# Substitutions in an antibody Fv against an archaeal DUF7352 protein

How can an antibody grip a surface where oily side chains lie beside acids and bases? Burying the oily groups is useful, but shutting a charge away from water without a partner is costly. This site, on a DUF7352 domain-containing protein from an archaeon, poses that problem. Every structure and binding outcome here is a computed prediction, not a measurement.

Target: MKIFKYELKITDYQSLYLFEGAKILHIAEQDGKLFLWALVNPVAKHSWTVKIRIVGKGDSFNDIEEFPDFLGTAIMRSGSLVFHVFANLETKKQ

Starting Fv: VH: QVQLQESGPGLVKPSQTLSLTCTVSAYSITSGSAWNWIRQHPGKGLEWIGYIDLLGSTYYNPSLKSRVTISRDTSKNQFSLKLSSVTAADTAVYYCARGGGRYGLASWGQGTTLTVSS VL: DIQMTQSPSSLSASVGDRVTITCRASQNLFDELAWYQQKPGKVPKPLIYSASKLASGVPSRFSGSGSGTDFTLTISSLQPEDVATYFCHQDLGNTATFGAGTKLELK

Predicted complex (target, then binder):
């Protein structure tokens, strides 16, 4: 198992493509960009699609049922920008 | 409903810098979206130029990167395109578009024609 | 740079025909492929996202399939209003690419 770092787009919606069996560890700013760290098995299938929803401070989040899994909060620009990152980790349920 | 409107000079001489502005209404460009420029040459397909995100980070088509600057003016809710050293090959309809939503590039401006002619 | 090869470049078909348009990527896109429709004189509109999901308001005769490098847009029964140019589009990383387009005309 290795820890990989994935840059996230600063957008409302995106997909992240992880290795099967990966474990999401942390969300944070690094060098002015938003990253996600995951513990991965790099010989597993690279086929787990994770739907990600990013919500800014004070923004409406009316689709929370679609993105039930909170991944973390990134505090950027010395506190002036705050992003809450949500996902759906149970996509197989449907 | 978000609306985008391109504005610019319509005609530019070779070797000059093309400058276009997109005015966004009913949505803040500092919200979680990607603000794109796309062009379409006469009778041809779409070419993605680049985008600017809500942090002000820019990402460009590698084939145009050396000549392209995308910027924003958050106080006017606008983002802009500059393309330097233009030639006749840069004649196209230029679109601004909002990306990063559920359906990708769902909101487009009407486009503005830019002609490069002596 | 991810290249997108779209085929055919143009086609003619009759009302009621099944139409198939393909898009091939130079790299694995997973399901990060979209289809756009541009009717004559109009701006492009989203048609399919995530390879196979219909955008809002898109008729059910449109469908998308594929993953990885090979993708297909299908119109099950062509209608006159489907005359348009169709583009595939990828934005997997921080840059994006359109296919060259497929111009669809009525016979």
């Amino acid at each position: 198992m290795k820890i990989f770092k994935y840059e996230l787009k600063i957008t409302d919606y995106q997909s992240l493509y992880l290795f099967e069996g990966a474990k999401i560890l942390h969300i944070a700013e690094q060098d002015g960009k938003l990253f996600l760290w995951a513990l991965v098995n790099p010989v597993a299938k690279h086929s787990w699609t994770v739907k990600i929803r990013i919500v800014g401070k004070g923004d409406s989040f009316n689709d929370i049922e679609e993105f039930p899994d909170f991944l973390g909060t990134a505090i950027m620009r010395s506190g002036s920008l705050v992003f809450h990152v949500f996902a759906n980790l149970e996509t197989k349920k449907q | 409903q978000v609306q985008l409107q391109e504005s610019g000079p319509g005609l530019v001489k070779p070797s000059q810098t093309l400058s276009l502005t997109c005015t966004v209404s009913a949505y803040s460009i500092t919200s979680g979206s990607a603000w794109n420029w796309i062009r379409q040459h006469p009778g041809k397909g779409l070419e993605w130029i680049g985008y600017i995100d809500l942090l002000g980070s820019t990402y460009y088509n590698p084939s145009l990167k050396s000549r392209v600057t995308i910027s924003r003016d958050t106080s006017k809710n606008q983002f802009s395109l500059k393309l330097s050293s233009v030639t006749a090959a840069d004649t196209a309809v230029y679109y601004c578009a909002r990306g990063g939503g559920r359906y990708g590039l769902a909101s487009w401006g009407q486009g503005t024609t830019l002609t490069v002619s002596s | 740079d991810i290249q997108m090869t779209q085929s055919p470049s143009s086609l003619s078909a009759s009302v009621g025909d099944r139409v198939t348009i393909t898009c091939r990527a130079s790299q694995n896109l997973f399901d990060e492929l979209a289809w756009y429709q541009q009717k004559p004189g109009k701006v492009p509109k989203p048609l399919i996202y995530s390879a196979s999901k219909l955008a809002s308001g898109v008729p059910s005769r449109f469908s998308g399939s594929g993953s990885g490098t090979d993708f297909t847009l299908t119109i099950s029964s062509l209608q006159p209003e489907d005359v348009a140019t169709y583009f595939c589009h990828q934005d997997l990383g921080n840059t994006a690419t359109f296919g060259a387009g497929t111009k669809l005309e009525l016979k």

Numbering is sequential along each chain. Binder residues are marked VH or VL; unmarked residues belong to the target.

## Round 1: VH A34L and VL G93Y

VH A34, in CDR-H1, grazes T11, while VL G93, in CDR-L3, hydrogen-bonds to K9 through its backbone. Are leucine and tyrosine here a predicted downgrade from the starting design?

Result: No, an upgrade, and this becomes the running best. VH L34 packs against T11, VL Y93 keeps the backbone bond, and VH Y59 gains a hydrogen bond to E7. Closer packing may help, though neither substitution can be credited alone.

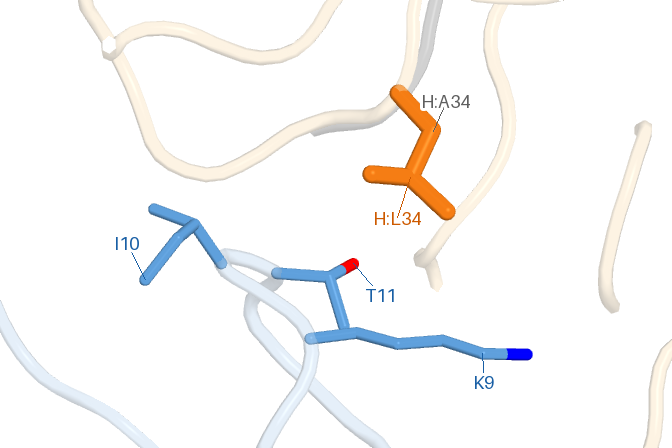
VH A34L near K9, I10 and T11, with the old side chain grey, the new one orange and target residues blue. These views use one predicted model apiece and draw its polar contacts as dashes; the text follows the consensus of the predictions, so the two can differ.

## Round 2: VH S33H and VL F30Y

In the first CDR of each chain, VH S33 brushes I10 and VL F30 rests against Y17 and H46. Are histidine and tyrosine favourable or unfavourable for predicted binding?

Result: Strongly unfavourable. The variant cannot be placed on the target with confidence, so no contacts explain the loss or show which substitution causes it.

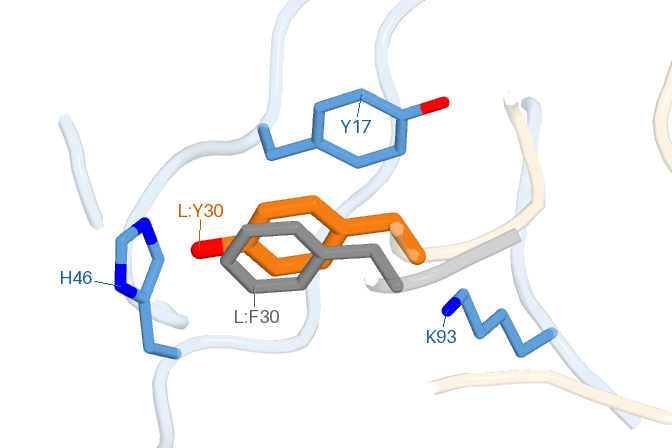
VL F30Y, laid onto the earlier design's pose, with Y17, H46 and K93.

## Round 3: VH G56A and VH R102E

VH G56, in CDR-H2, lightly touches R77. VH R102, in CDR-H3, packs against and hydrogen-bonds to Y13, and forms salt bridges with D63 and E66. Any predicted benefit from alanine and glutamate?

Result: None; the pair is a liability. VH A56 makes no lasting contact, and VH E102 only skims Y13. Replacing the partner of two acids with another acid is the likelier cause, although it is not tested alone.

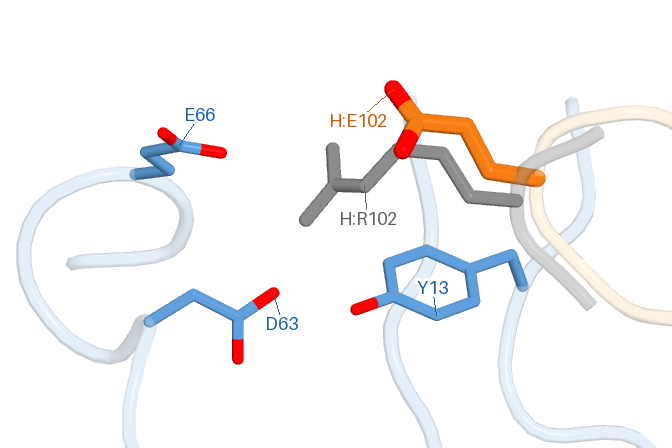
VH R102E with Y13, D63 and E66.

## Round 4: VH G32L and VH L55I

VH G32, in CDR-H1, shares a backbone-to-backbone hydrogen bond with D12. VH L55, in CDR-H2, packs against I10 and M76, its backbone bonding to R77. Is predicted binding lost with leucine and isoleucine?

Result: No, it is gained, and both are carried forward. VH L32 keeps the backbone bond and nestles against I10, T11, D12, I54, V55 and F83. VH I55 keeps the R77 bond and packs against L81. Leucine probably fills a largely hydrophobic space that glycine leaves empty, though isoleucine may contribute.

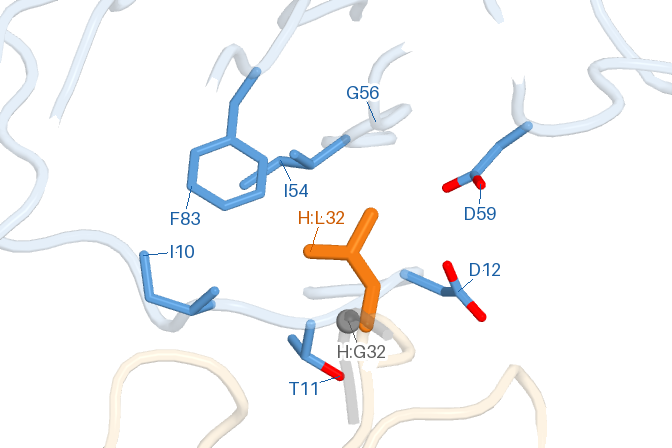
VH G32L among I10, T11, D12, I54 and F83.

## Round 5: VL F30L and VL D31E

In CDR-L1, VL F30 lies against Y17 and H46, and VL D31 packs against and hydrogen-bonds to Y17. How does predicted binding shift, if at all, with leucine and glutamate?

Result: It shifts sharply downward. VL L30 retains only Y17, while VL E31 loses Y17 and just reaches T49 and Q94. Both substitutions look conservative, but ring shape, side-chain length or both seem to matter here.

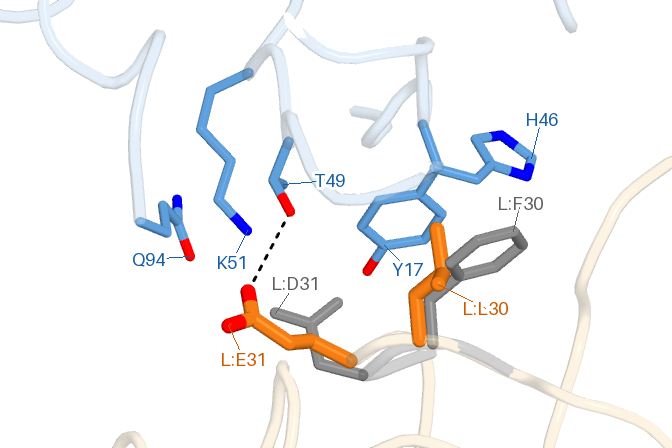
VL F30L and VL D31E with Y17, H46, T49 and Q94.

## Round 6: VH L54F

VH L54, in CDR-H2, sits against I10 and F83. Should phenylalanine be considered a predicted downgrade from the running best?

Result: Yes, a downgrade. The ring keeps both partners and adds L81, so the contacts do not explain the loss. It may fit less comfortably than leucine.

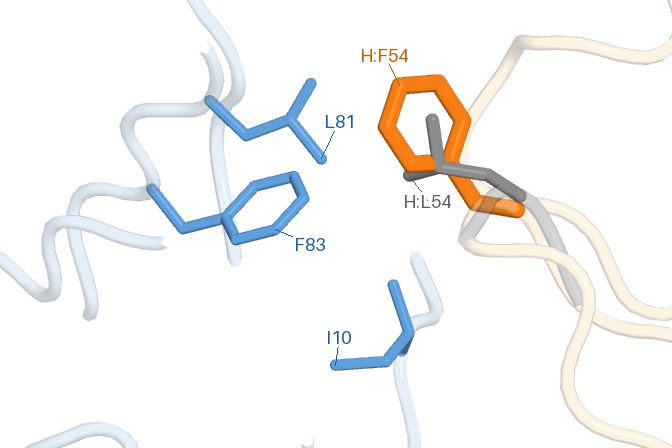
VH L54F with I10, L81 and F83.

## Round 7: VH G100L

The backbone of VH G100, in CDR-H3, hydrogen-bonds to T11 and to the backbone of Y13. Is leucine favourable or unfavourable for predicted binding?

Result: Unfavourable. VH L100 loses both bonds, and VH R102 loses both salt bridges. New contacts, including VH Y103 against Y13, do not compensate. Leucine probably rearranges the loop.

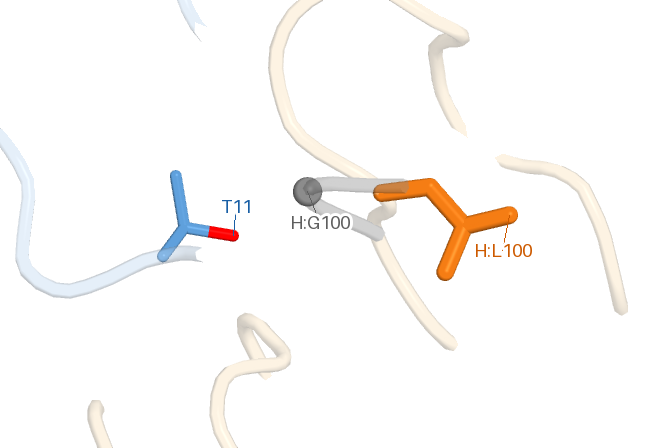
VH G100L beside T11.

## Round 8: VH S33K

VH S33 makes only glancing contact with I10 and T11. Any binding benefit from lysine?

Result: Yes, a predicted benefit, and the running best takes it up. VH K33 forms a salt bridge with D12, the likely source of the gain. Nearby hydrogen bonds also rearrange: the backbones of VH L32 and VH G101 now bond to T11, VH G100 loses both its bonds, and VH R102 loses its bond to Y13.

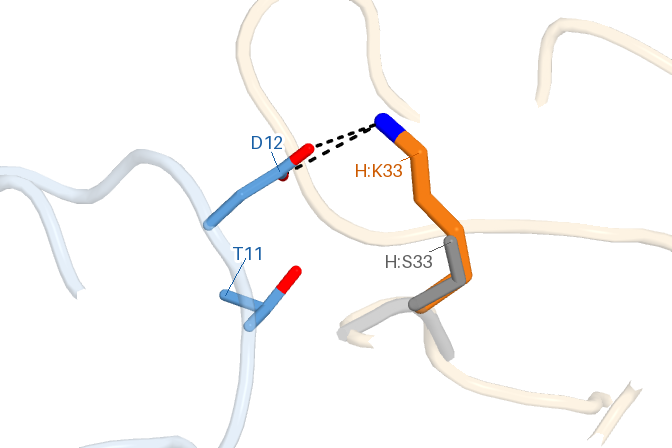
VH S33K with T11 and D12.

## Round 9: VH L32I and VH G101L

VH L32 fills the space by I10, I54, V55 and F83, its backbone bonding to T11 and D12. The backbone of VH G101 also bonds to T11. Is predicted binding lost with isoleucine and leucine?

Result: Yes, it declines steeply. VH I32 loses both hydrogen bonds and its packing against D12 and V55, while VH L101 merely brushes Y13. Either substitution could disturb the backbone fit along T11 and D12.

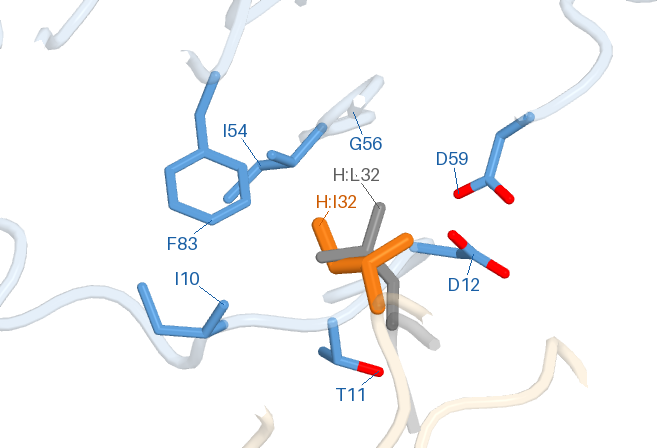
VH L32I with I10, T11, D12, I54 and F83.

## Round 10: VH L32E

VH L32 packs among hydrophobic residues and against D12. How does predicted binding shift with glutamate in its place?

Result: It shifts far downward, and no reliable bound arrangement emerges. An acid would plausibly be poorly hydrated here and repelled by D12 and nearby D59.

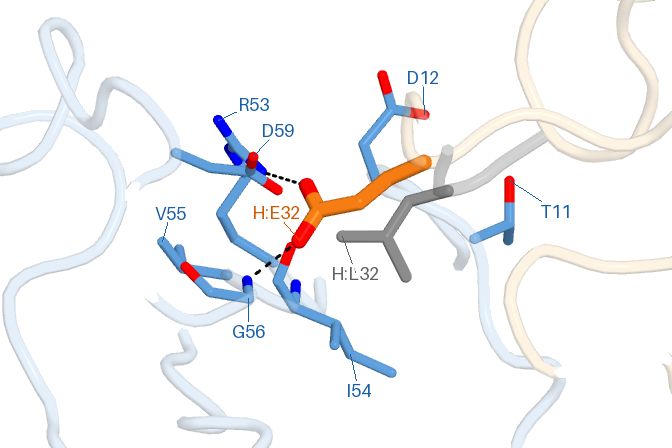
VH L32E with D12, I54, V55 and D59.

## Round 11: VH Y51Q

VH Y51, in CDR-H2, has only slight contact with K9. Is glutamine a predicted downgrade from the running best?

Result: Yes, a large one. VH Q51 has no persistent target contact, VL Y93 loses its bond to K9, and the T11 bond passes from VH G101 to VH G100. The tyrosine may support neighbouring loops, a role its direct contact would not reveal.

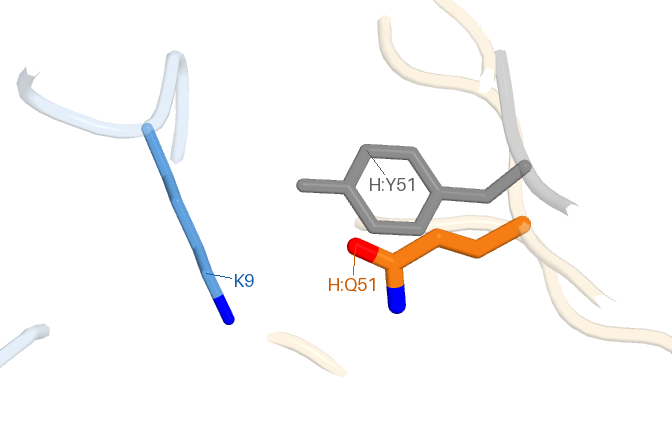
VH Y51Q near K9.

## Round 12: VH G100Q

In the running best, VH G100 only grazes T11. Is glutamine favourable or unfavourable for predicted binding?

Result: Unfavourable. VH Q100 skims Y13, and VH G101 loses its T11 bond. VH R102 gives up both salt bridges and approaches the similarly charged K51. As with leucine, the loop appears to be displaced.

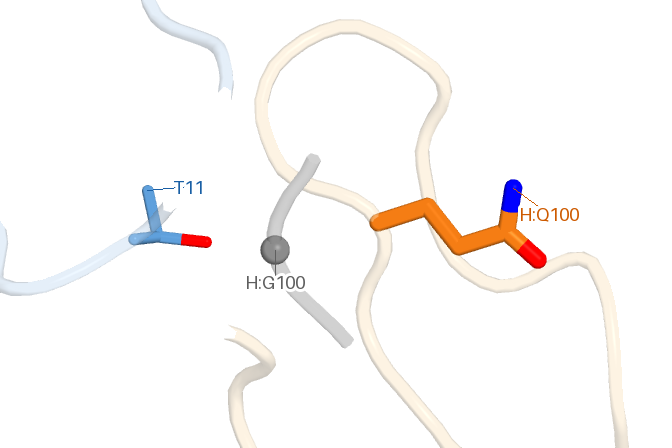
VH G100Q beside T11.

## Round 13: VH G100D

VH G100 lies at the edge of T11, next to the loop's bonding residue, VH G101. Any predicted benefit from aspartate?

Result: No benefit, no harm, so glycine stays. VH D100 sits near the acidic D12, and the VH G101 bond and D63 salt bridge disappear. VH R102 does keep E66, which may explain why aspartate is tolerated where leucine and glutamine are not.

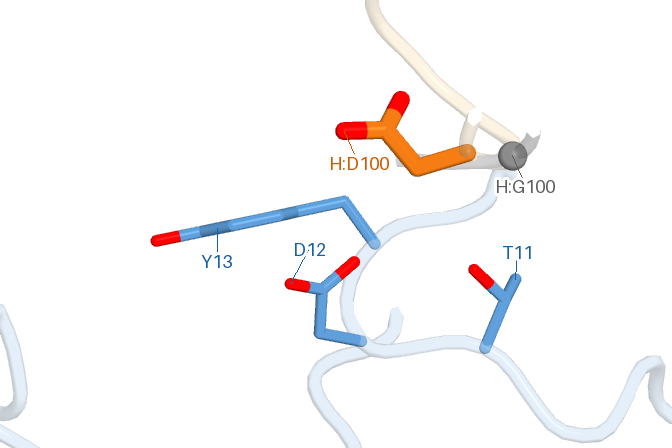
VH G100D with T11, D12 and Y13.

## Round 14: VH L32I and VH K33T

VH L32 occupies the hydrophobic space, and VH K33 pairs with D12. Is predicted binding lost with isoleucine and threonine?

Result: Yes, it declines. VH I32 keeps most of the packing and the D12 backbone bond, but VH T33 cannot form a salt bridge, and VH R102 loses both of its own. The missing charge pairs are a plausible cause, though isoleucine may share responsibility.

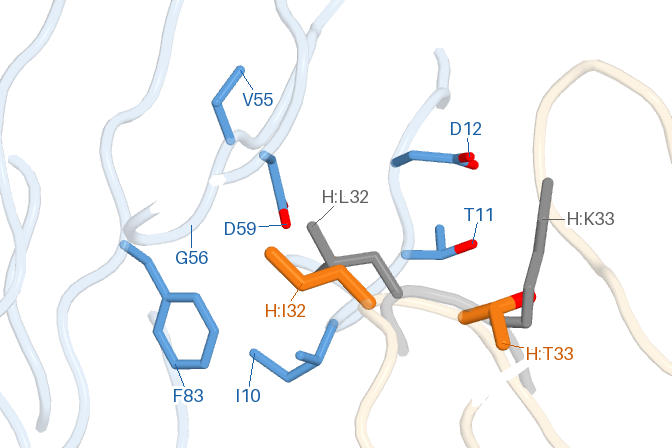
VH L32I and VH K33T with I10, T11, D12, V55 and F83.

## Round 15: VH L32S and VH Y59L

VH L32 contacts I10, I54, V55 and F83, while VH Y59, in CDR-H2, packs against and hydrogen-bonds to E7. How does predicted binding shift with serine and leucine?

Result: It drops sharply. VH S32 adds a hydrogen bond to D12 but loses those hydrophobic partners. VH L59 leaves E7, and VH I55 loses L81 and F83. One new bond apparently cannot offset the combined losses.

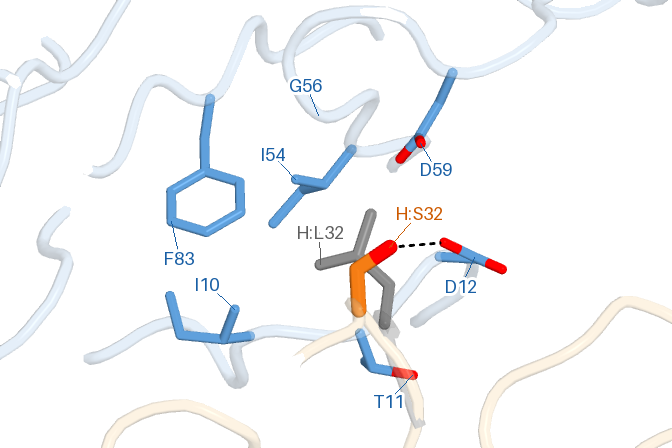
VH L32S with I10, T11, D12, I54 and F83.

## Round 16: VH L32Y and VL D91R

VH L32 packs against I10 and its hydrophobic neighbours, and the backbone of VL D91, in CDR-L3, bonds to K9. Are tyrosine and arginine a predicted downgrade from the running best?

Result: Yes, a downgrade. VH Y32 loses I10 but reaches D59 and hydrogen-bonds to the backbone of G56. VL R91 keeps the K9 bond. The ring may be too large, or arginine unwelcome near a lysine; the contacts do not settle which.

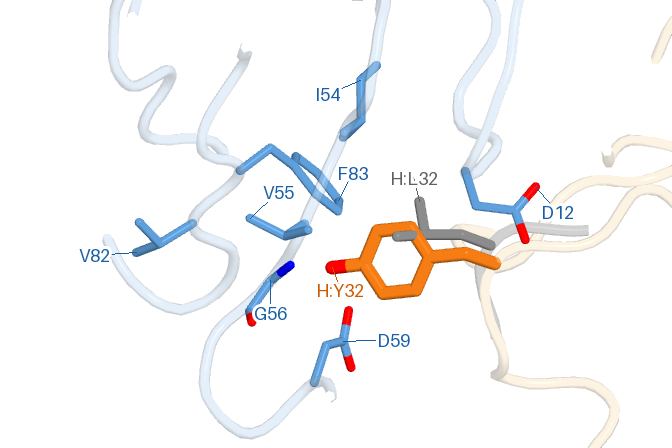
VH L32Y with D12, I54, V55, G56, D59 and F83.

## Round 17: VH I55L and VH G101K

VH I55 now packs against I10, L81 and F83, and the VH G101 backbone bonds to T11. Are leucine and lysine favourable or unfavourable for predicted binding?

Result: Unfavourable. VH L55 trades L81 for M76 and bonds to R77 through its backbone. VH K101 packs against Y13 and Q14 but loses the T11 bond and sits close to K9. Repulsion between the lysines may contribute, though neither substitution is isolated.

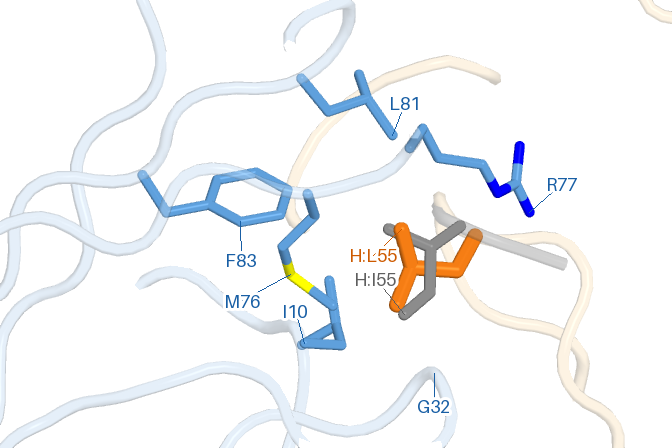
VH I55L with I10, M76, R77, L81 and F83.

## The final design

The overall best is the round 8 design, carrying VH G32L, S33K, A34L and L55I, plus VL G93Y. It is predicted to bind far better than the starting Fv, with a confidently modelled interface.

Final Fv: VH: QVQLQESGPGLVKPSQTLSLTCTVSAYSITSLKLWNWIRQHPGKGLEWIGYIDLIGSTYYNPSLKSRVTISRDTSKNQFSLKLSSVTAADTAVYYCARGGGRYGLASWGQGTTLTVSS VL: DIQMTQSPSSLSASVGDRVTITCRASQNLFDELAWYQQKPGKVPKPLIYSASKLASGVPSRFSGSGSGTDFTLTISSLQPEDVATYFCHQDLYNTATFGAGTKLELK

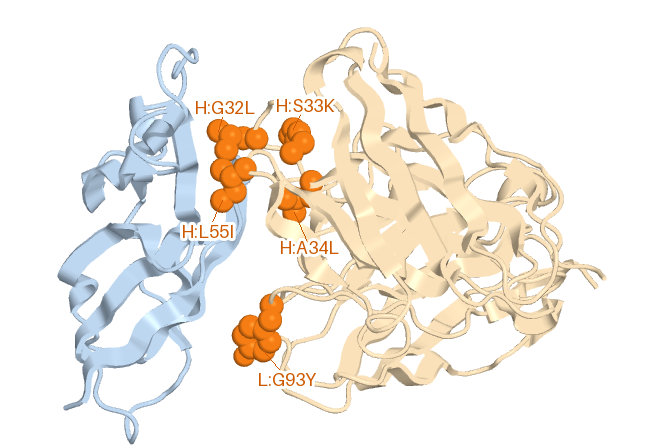
The final complex, with the target pale blue, the binder pale orange and side chains that differ from the start as orange spheres.

## What this target wants

The predictions favour moderately sized aliphatic side chains on the hydrophobic patch around I10 and F83: leucine at VH 32 and VH 54, and isoleucine at VH 55. Leucine at VH 34 covers T11. They also favour positive partners for the target's acids, with lysine at VH 33 for D12 and arginine at VH 102 for D63 and E66.

Around this core, the best design keeps glycines at VH 100 and VH 101, tyrosine at VH 51, VH Y59 against E7, VL F30 and VL D31 against Y17, and backbone bonds from VL 91 and VL 93 to K9. Several of these preferences rest only on paired substitutions.

The clearest things to avoid, in the predictions, are glutamate at VH 32, phenylalanine at VH 54, glutamine at VH 51, and leucine or glutamine at VH 100.